# Pairing a minibinder with a strand edge and a polar helix

A site that mixes exposed backbone, oily side chains and polar groups poses an awkward problem: a binder has to cover the oily parts while replacing the hydrogen bonds that the rest would make with water. The target here, an Asp23/Gls24 family envelope stress response protein from Candidatus Bipolaricaulota, offered such a mixture, with a valine-rich strand beside a glutamine-rich helix.

Target sequence: MARDEELIGESPEEGQISISRDVIATIAGLAAVDVAGVAPPRGGTMPRGEAVRRLVEVELSEGRVRLALKVGVLYGHAVQEVAQALQTRVKAEVEKMTALPVDEVNVEVVRVVFPEEGRRKGRSS

Starting minibinder, 73 residues: MSDEEVLRLILEMFGPDAGEVVRLDPALAELQVPIAMTLESDSGRRFRAEARWVPVGEPNLYRQTLTVREEPQ

The two are predicted to dock like this:
């Protein structure tokens, strides 16, 4: 069997081992949820395990990776700081685990999550 | 949240004042992607902010620009 790292690239259907977009999304999602200030993009709890892929859109072309993340951010954290940490951690982890260069990590914040304090603007239910 | 509350929150969440010069790690700058935030108010209107870093001619120094606009449905 040929080495996996020598077969990294586009050939998922030919019996060669390749890295799928789902695997990349899982690696990226696991890295993203571990960043301070990152919150679920939708109500409920943070995705775990393979469900973290829901945070990530992957474009894989010619062995290069472009990522888009949709996340929430906890109130009290600066968006630039959280997004920069996301970009740094996700790029590093994906490149380490897959050996594929990551050209973009787009961060879109779609929700601000308030700790109990911030959510209580004078009322509660 | 009302429209006004959403706009105020967006501006608050983008820490340092927009337009300030910040120090950015060159490796992070190589990603060449903006940071975006899109929030929806209770009225259903959507507001989008984008932050971008523009070099100011000195190493590792960038001007952060922020634009905020209402997105159409």
């Amino acid at each position: 069997m040929a080495r996996d790292e020598e077969l990294i690239g586009e050939s998922p259907e030919e019996g060669q081992i390749s890295i799928s977009r789902d695997v990349i999304a899982t690696i990226a999602g696991l890295a993203a949820v571990d960043v301070a200030g990152v919150a679920p993009p939708r109500g409920g709890t943070m995705p775990r395990g393979e469900a973290v892929r829901r945070l990530v859109e992957v474009e894989l072309s010619e062995g290069r990776v472009r990522l888009a993340l949709k996340v929430g951010v906890l109130y009290g954290h600066a968006v630039q700081e959280v997004a920069q940490a996301l970009q740094t951690r996700v790029k590093a982890e994906v490149e380490k685990m897959t050996a594929l260069p990551v050209d973009e990590v787009n961060v879109e914040v779609v929700r601000v999550v308030f700790p109990e304090e911030g959510r209580r603007k004078g009322r509660s239910s | 949240m009302s429209d006004e509350e959403v706009l105020r929150l967006i501006l608050e969440m983008f820490g340092p004042d927009a337009g300030e010069v910040v120090r950015l790690d060159p490796a992070l700058a190589e990603l060449q992607v903006p940071i975006a935030m899109t929030l929806e108010s209770d009225s259903g209107r959507r507001f989008r902010a984008e932050a971008r870093w523009v070099p100011v001619g000195e190493p590792n120094l960038y001007r952060q620009t922020l634009t905020v606009r209402e997105e159409p449905q």

The structures and binding outcomes below all came from prediction, not measurement. At each step, a script made substitutions in the best design so far, called the reference. Residues named with numbers up to 64 belong to the binder, and those from 73 upward to the target.

## The first helix and the sheet

Step 1 changed methionine 13 to tyrosine and alanine 36 to arginine, with a large predicted loss in affinity. Met13 had nestled against the target's Val73, Tyr75, Val79 and Val112, while Ala36 paired its backbone with Val107 and Val109. The variant could not be placed reliably, perhaps because one or both larger side chains crowded the site.

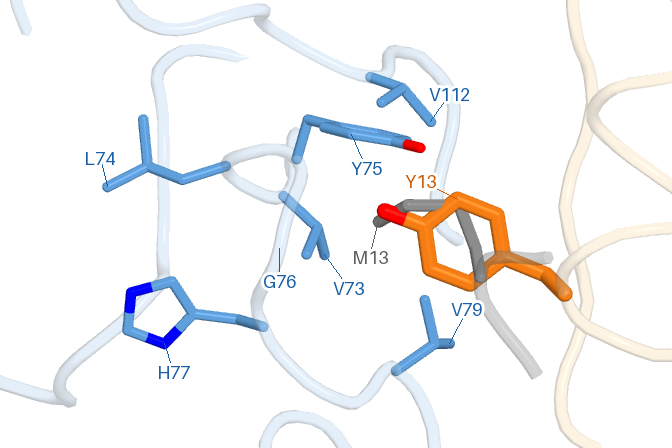
Methionine 13 to tyrosine, with the old side chain gray, the new one orange, and target residues including Tyr75 and Val79 blue. Each close-up shows one of several predicted models, with close polar atoms joined by dashes; a bond that most other predictions lack is treated as absent in the text.

Once step 2 changed glutamine 32 to alanine, tryptophan 53 to arginine and glutamine 64 to tryptophan, binding was expected to increase. Trp53 had only grazed the target, whereas Arg53 hydrogen-bonded to Gln87, plausibly a better match for an amide. Trp64 lay against Gln80 without the former hydrogen bond, and position 32 made no lasting contact either way. All three substitutions entered the reference.

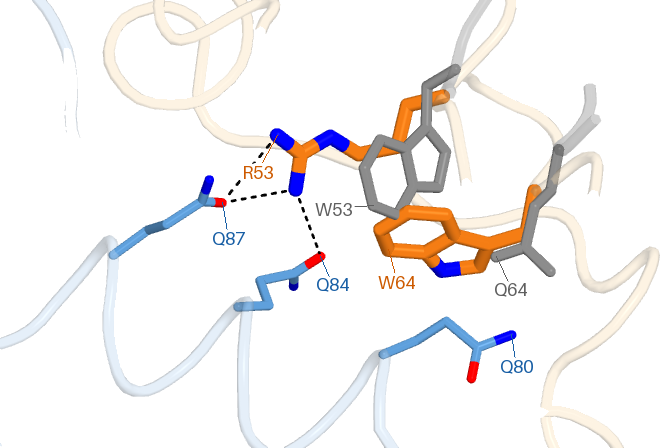
Glutamine 64 to tryptophan and tryptophan 53 to arginine, beside target Gln80, Gln84 and Gln87.

Step 3, phenylalanine 14 to serine with leucine 31 to histidine, gave a much looser predicted binder. Ser14 kept a backbone hydrogen bond to Gln80 but lost the ring's packing against Val79 and Gln80. His31 merely brushed Asp103, where leucine had reached Gln87, Lys91 and the nearby strand. Lost nonpolar contact was a likely cost.

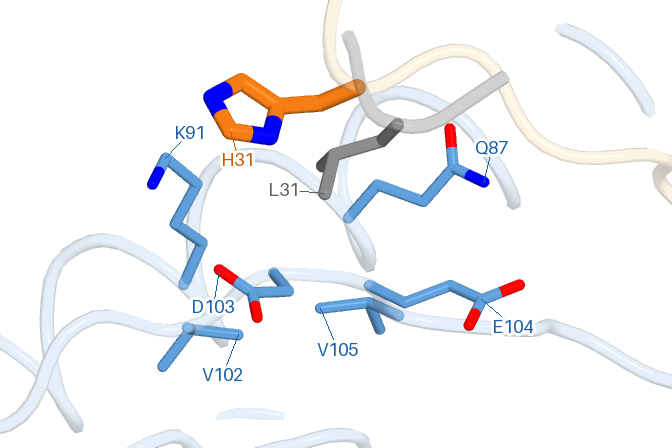
Leucine 31 to histidine, near target Gln87, Lys91 and Asp103.

When step 4 introduced glutamate 12 to aspartate, leucine 31 to valine and alanine 36 to serine, modelled binding was essentially unchanged, and the reference stayed. Asp12 lost the hydrogen bond to Tyr75, while Val31 still touched Gln87 and Lys91. Ser36 preserved the backbone pairing, suggesting that another small residue could serve there.

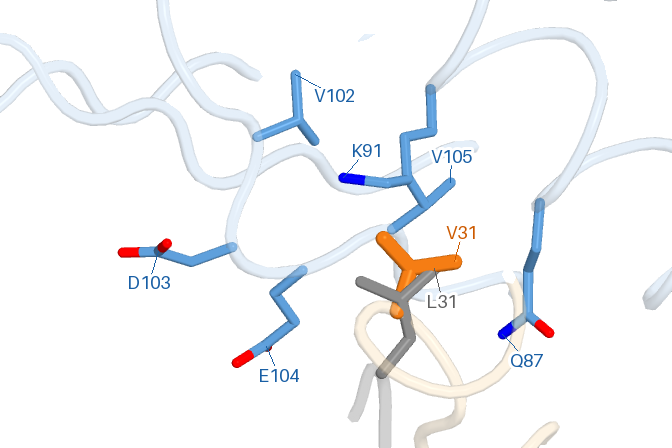
Leucine 31 to valine, near target Gln87, Lys91 and Val105.

Step 5 combined arginine 48 to alanine, arginine 53 to glutamine and tryptophan 64 to threonine. Predicted affinity fell. The shorter side chains gave up a salt bridge to Glu108, a hydrogen bond to Gln87 and most of the tryptophan's contact with Gln80, respectively. Any of these could have mattered.

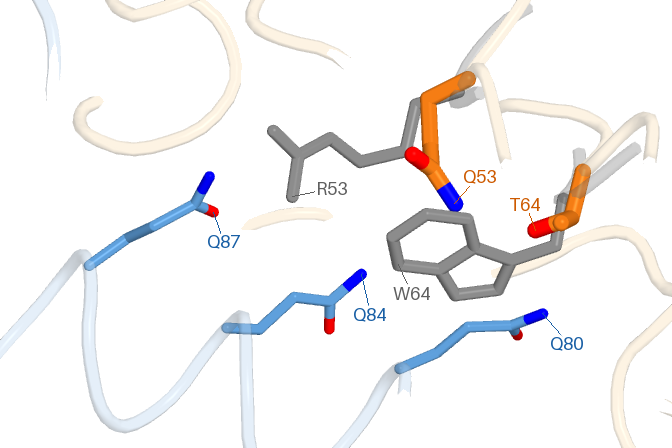
Arginine 53 to glutamine and tryptophan 64 to threonine, beside target Gln80, Gln84 and Gln87.

After step 6 changed methionine 37 to tryptophan and tryptophan 64 to leucine, computed affinity dropped sharply. Met37 had rested on Val109 and Trp64 on Gln80. No dependable arrangement of the complex emerged, so crowding by the rigid ring at position 37 remained a guess.

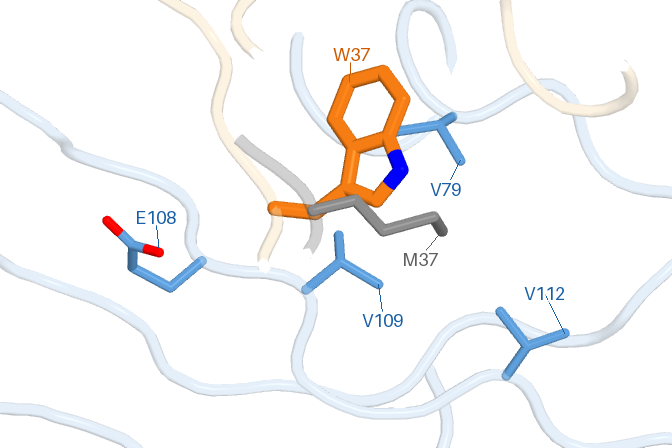
Methionine 37 to tryptophan, near target Val79, Val109 and Val112.

## Along the target's helix

With phenylalanine 14 to methionine and aspartate 17 to histidine in step 7, binding was expected to increase. Met14 kept the same partners as phenylalanine. Asp17 had sat near the target's Glu81, acid beside acid, whereas His17 hydrogen-bonded to it and touched Ala78 and Gln80. Relief of repulsion may have helped, as may Met37 regaining contact with Val79. Both substitutions were carried forward.

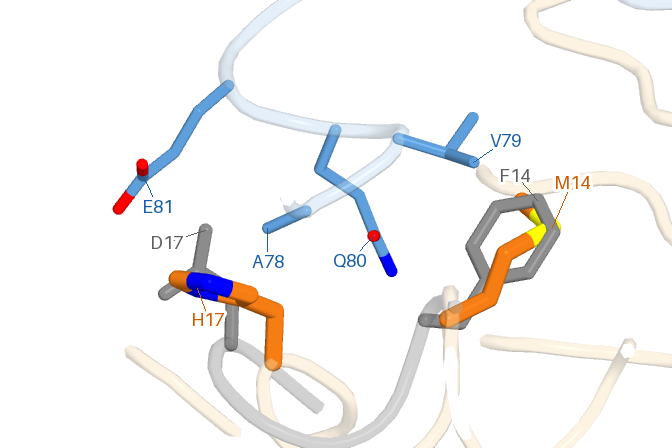
Aspartate 17 to histidine and phenylalanine 14 to methionine, beside target Ala78 through Glu81.

Step 8, histidine 17 to glutamate with tryptophan 64 to tyrosine, was predicted to bind more loosely than the new reference. Tyr64 still met Gln80, but Glu17 traded the hydrogen bond to Glu81 for a pairing of like charges, again suggesting repulsion.

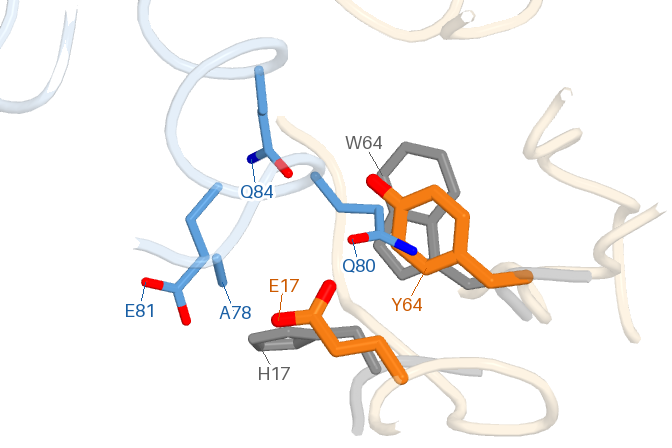
Histidine 17 to glutamate and tryptophan 64 to tyrosine, near target Gln80 and Glu81.

When step 9 introduced histidine 17 to serine, valine 33 to proline and methionine 37 to isoleucine, modelled binding weakened. Ser17 touched only Gln80, and Pro33 lost valine's contact with Gln87. Ile37, branched and shorter than methionine, held Val109 but no longer reached Val79.

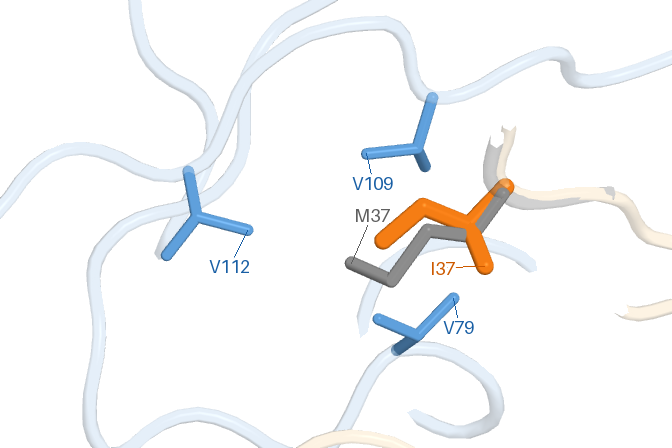
Methionine 37 to isoleucine, near target Val79, Val109 and Val112.

Step 10 brought leucine 24 to valine, leucine 28 to proline and arginine 48 to aspartate. Predicted affinity was greatly lowered. Their respective contacts with Gln84, Gln87 and Glu108 all vanished. Proline may have disturbed the binder's second helix, and aspartate could not replace a positive partner for Glu108.

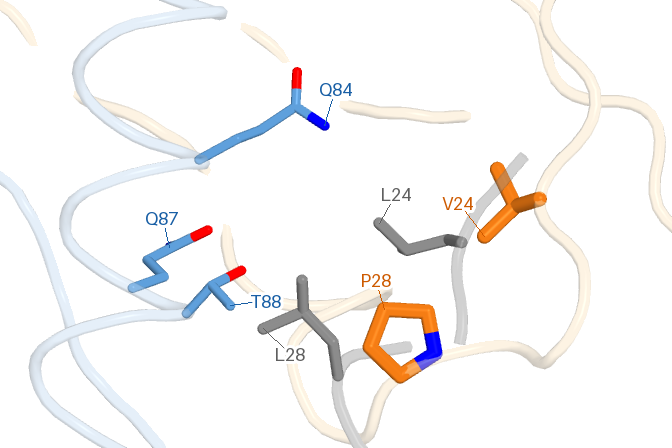
Leucine 28 to proline and leucine 24 to valine, beside target Gln84, Gln87 and Thr88.

## The nonpolar patch around Tyr75

After step 11 changed methionine 13 to valine, leucine 31 to histidine and tryptophan 64 to asparagine, the binder showed a large computed loss in affinity. Val13 kept its backbone bond and packing with Val79 but fell short of Val73, Tyr75 and Val112. His31 only skimmed Val105, and a new hydrogen bond from Asn64 to Gln80 apparently could not compensate.

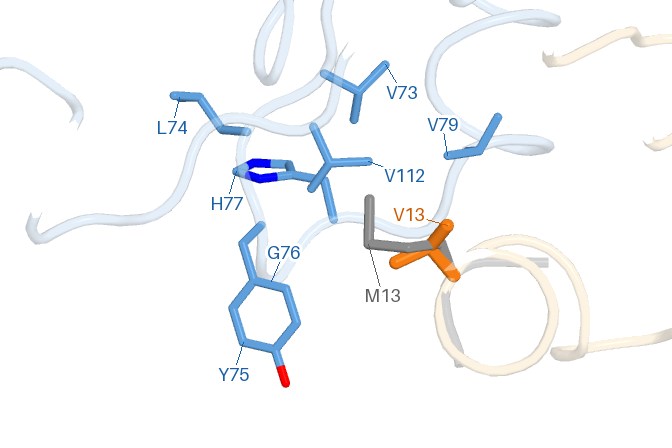
Methionine 13 to valine, near target Val73, Tyr75, Val79 and Val112.

Once step 12 changed glutamate 12 to isoleucine, methionine 13 to leucine and alanine 32 to arginine, binding was expected to decrease. Ile12 lost the hydrogen bond to Tyr75, and Arg32 found no stable partner. Leu13 stopped packing against Val73 and Val79, hinting that shape mattered here as well as oiliness.

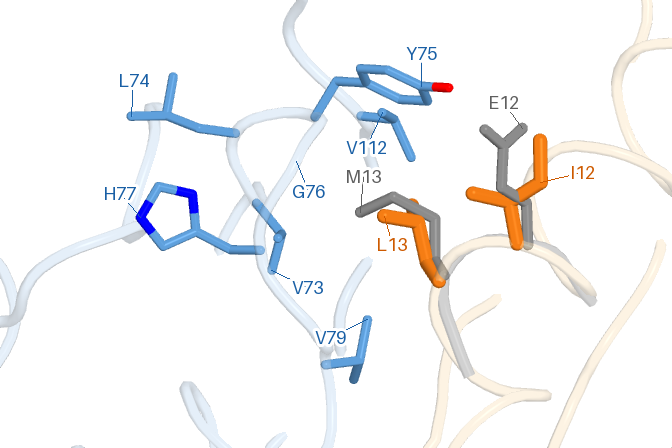
Methionine 13 to leucine and glutamate 12 to isoleucine, near target Val73, Tyr75 and Val79.

## The binder's loop and pairing strand

Step 13, histidine 17 to serine, alanine 32 to asparagine and valine 33 to proline, was predicted to be on par with the reference and was not kept. Ser17 lost the bond to Glu81, Asn32 stayed unengaged, and Pro33 this time touched Gln87. Step 9 had shared the serine and proline, so its loss now pointed toward Ile37.

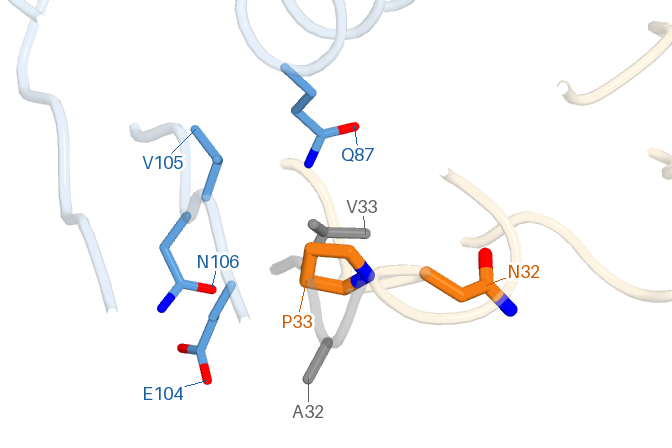
Valine 33 to proline and alanine 32 to asparagine, near target Gln87, Glu104 and Asn106.

When step 14 introduced methionine 37 to glutamate, threonine 38 to aspartate and alanine 51 to serine, modelled binding weakened severely. Glu37 left Val79 and Val109, Asp38 lost the hydrogen bonds to Glu108 and Val109, and the binder shifted position. Ser51 bonded to Gln80, but the two acids probably suited neither the valines nor the negative Glu108.

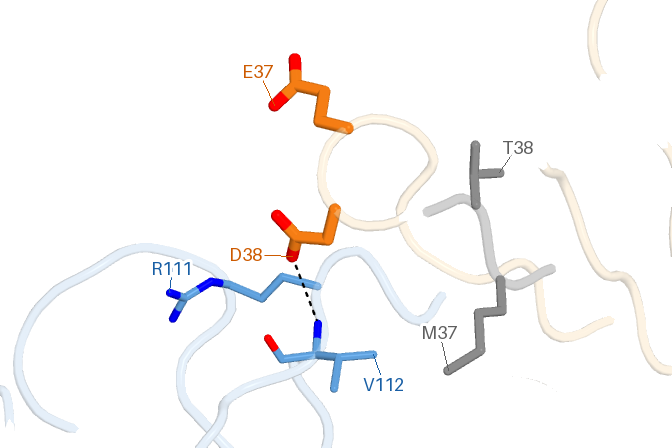
Threonine 38 to aspartate and methionine 37 to glutamate, near target Arg111 and Val112, with the old binder overlaid on the new pose.

Step 15 paired alanine 32 to asparagine with threonine 38 to tryptophan. Predicted affinity fell. Trp38 kept the backbone bond to Val109 but lost threonine's hydrogen bond to Glu108. Asn32 made no lasting contact and had been tolerated in step 13, leaving tryptophan the likelier cause.

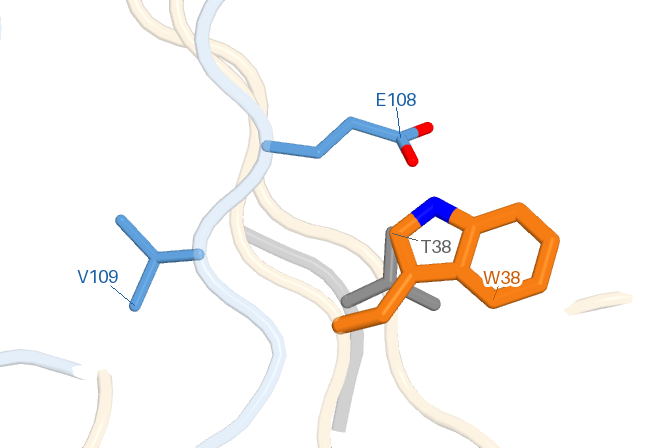
Threonine 38 to tryptophan, beside target Glu108 and Val109.

## Around the target's glutamines

After step 16 changed methionine 14 to phenylalanine, alanine 32 to glutamine and arginine 53 to tryptophan, computed affinity dropped steeply. All three restored starting residues. Trp53 leaned on Gln84 where arginine had hydrogen-bonded to both Gln84 and Gln87, and Phe14 lost touch with Gln80. Those losses seemed more telling than Gln32, which remained unengaged.

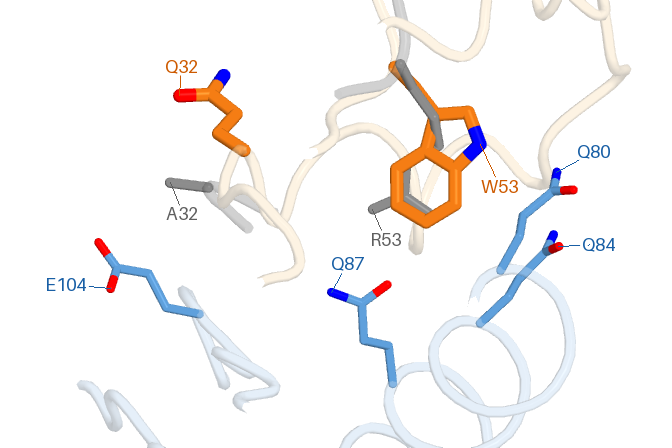
Arginine 53 to tryptophan and alanine 32 to glutamine, near target Gln84, Gln87 and Glu104.

With histidine 17 to serine and valine 33 to glycine in step 17, binding was expected to increase. Ser17 retained only Gln80, while Gly33 replaced valine's packing against Gln87 with a backbone hydrogen bond. Serine had appeared before without a gain, so glycine's flexibility was the more plausible cause, though it was never tested alone. Both substitutions were kept.

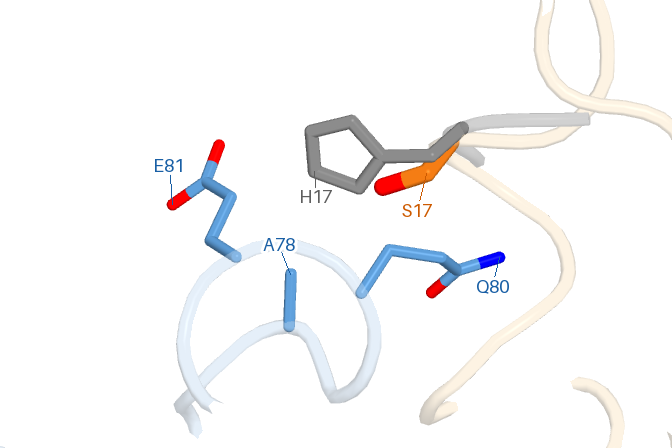
Histidine 17 to serine, beside target Ala78, Gln80 and Glu81.

## The whole interface

Step 17 gave the best design, with a confidently modelled interface and far better predicted binding than the start. It differed from the start at Met14, Ser17, Ala32, Gly33, Arg53 and Trp64.

Final sequence: MSDEEVLRLILEMMGPSAGEVVRLDPALAELAGPIAMTLESDSGRRFRAEARRVPVGEPNLYRWTLTVREEPQ

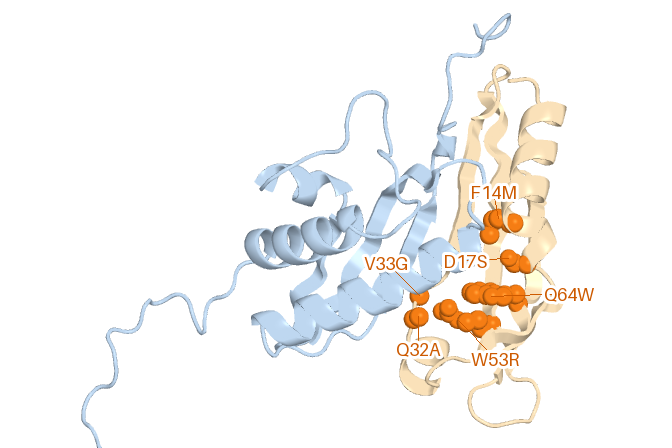
The final complex, with the target pale blue, the binder pale orange and side chains that differ from the start as orange spheres.

The predictions favored a binder strand paired with the backbone of target Val107 and Val109, with a small residue at position 36. They favored long, flexible nonpolar side chains on the neighboring patch: Met13 against Val73, Tyr75, Val79 and Val112, and Met37 spanning Val79 and Val109.

On the polar surface, they favored Thr38 and Arg48 for Glu108, Arg53 for Gln84 and Gln87, and glycine at 33 offering its backbone to Gln87, while Met14 and Trp64 covered Gln80. Position 17 did best when it was not acidic.

Designs were predicted to fare worse with acids at 37, 38 or 48, rings or branched side chains at 13 or 37, proline at 28, or histidine at 31. Because the substitutions always came in groups, each of these single-position preferences remained an inference.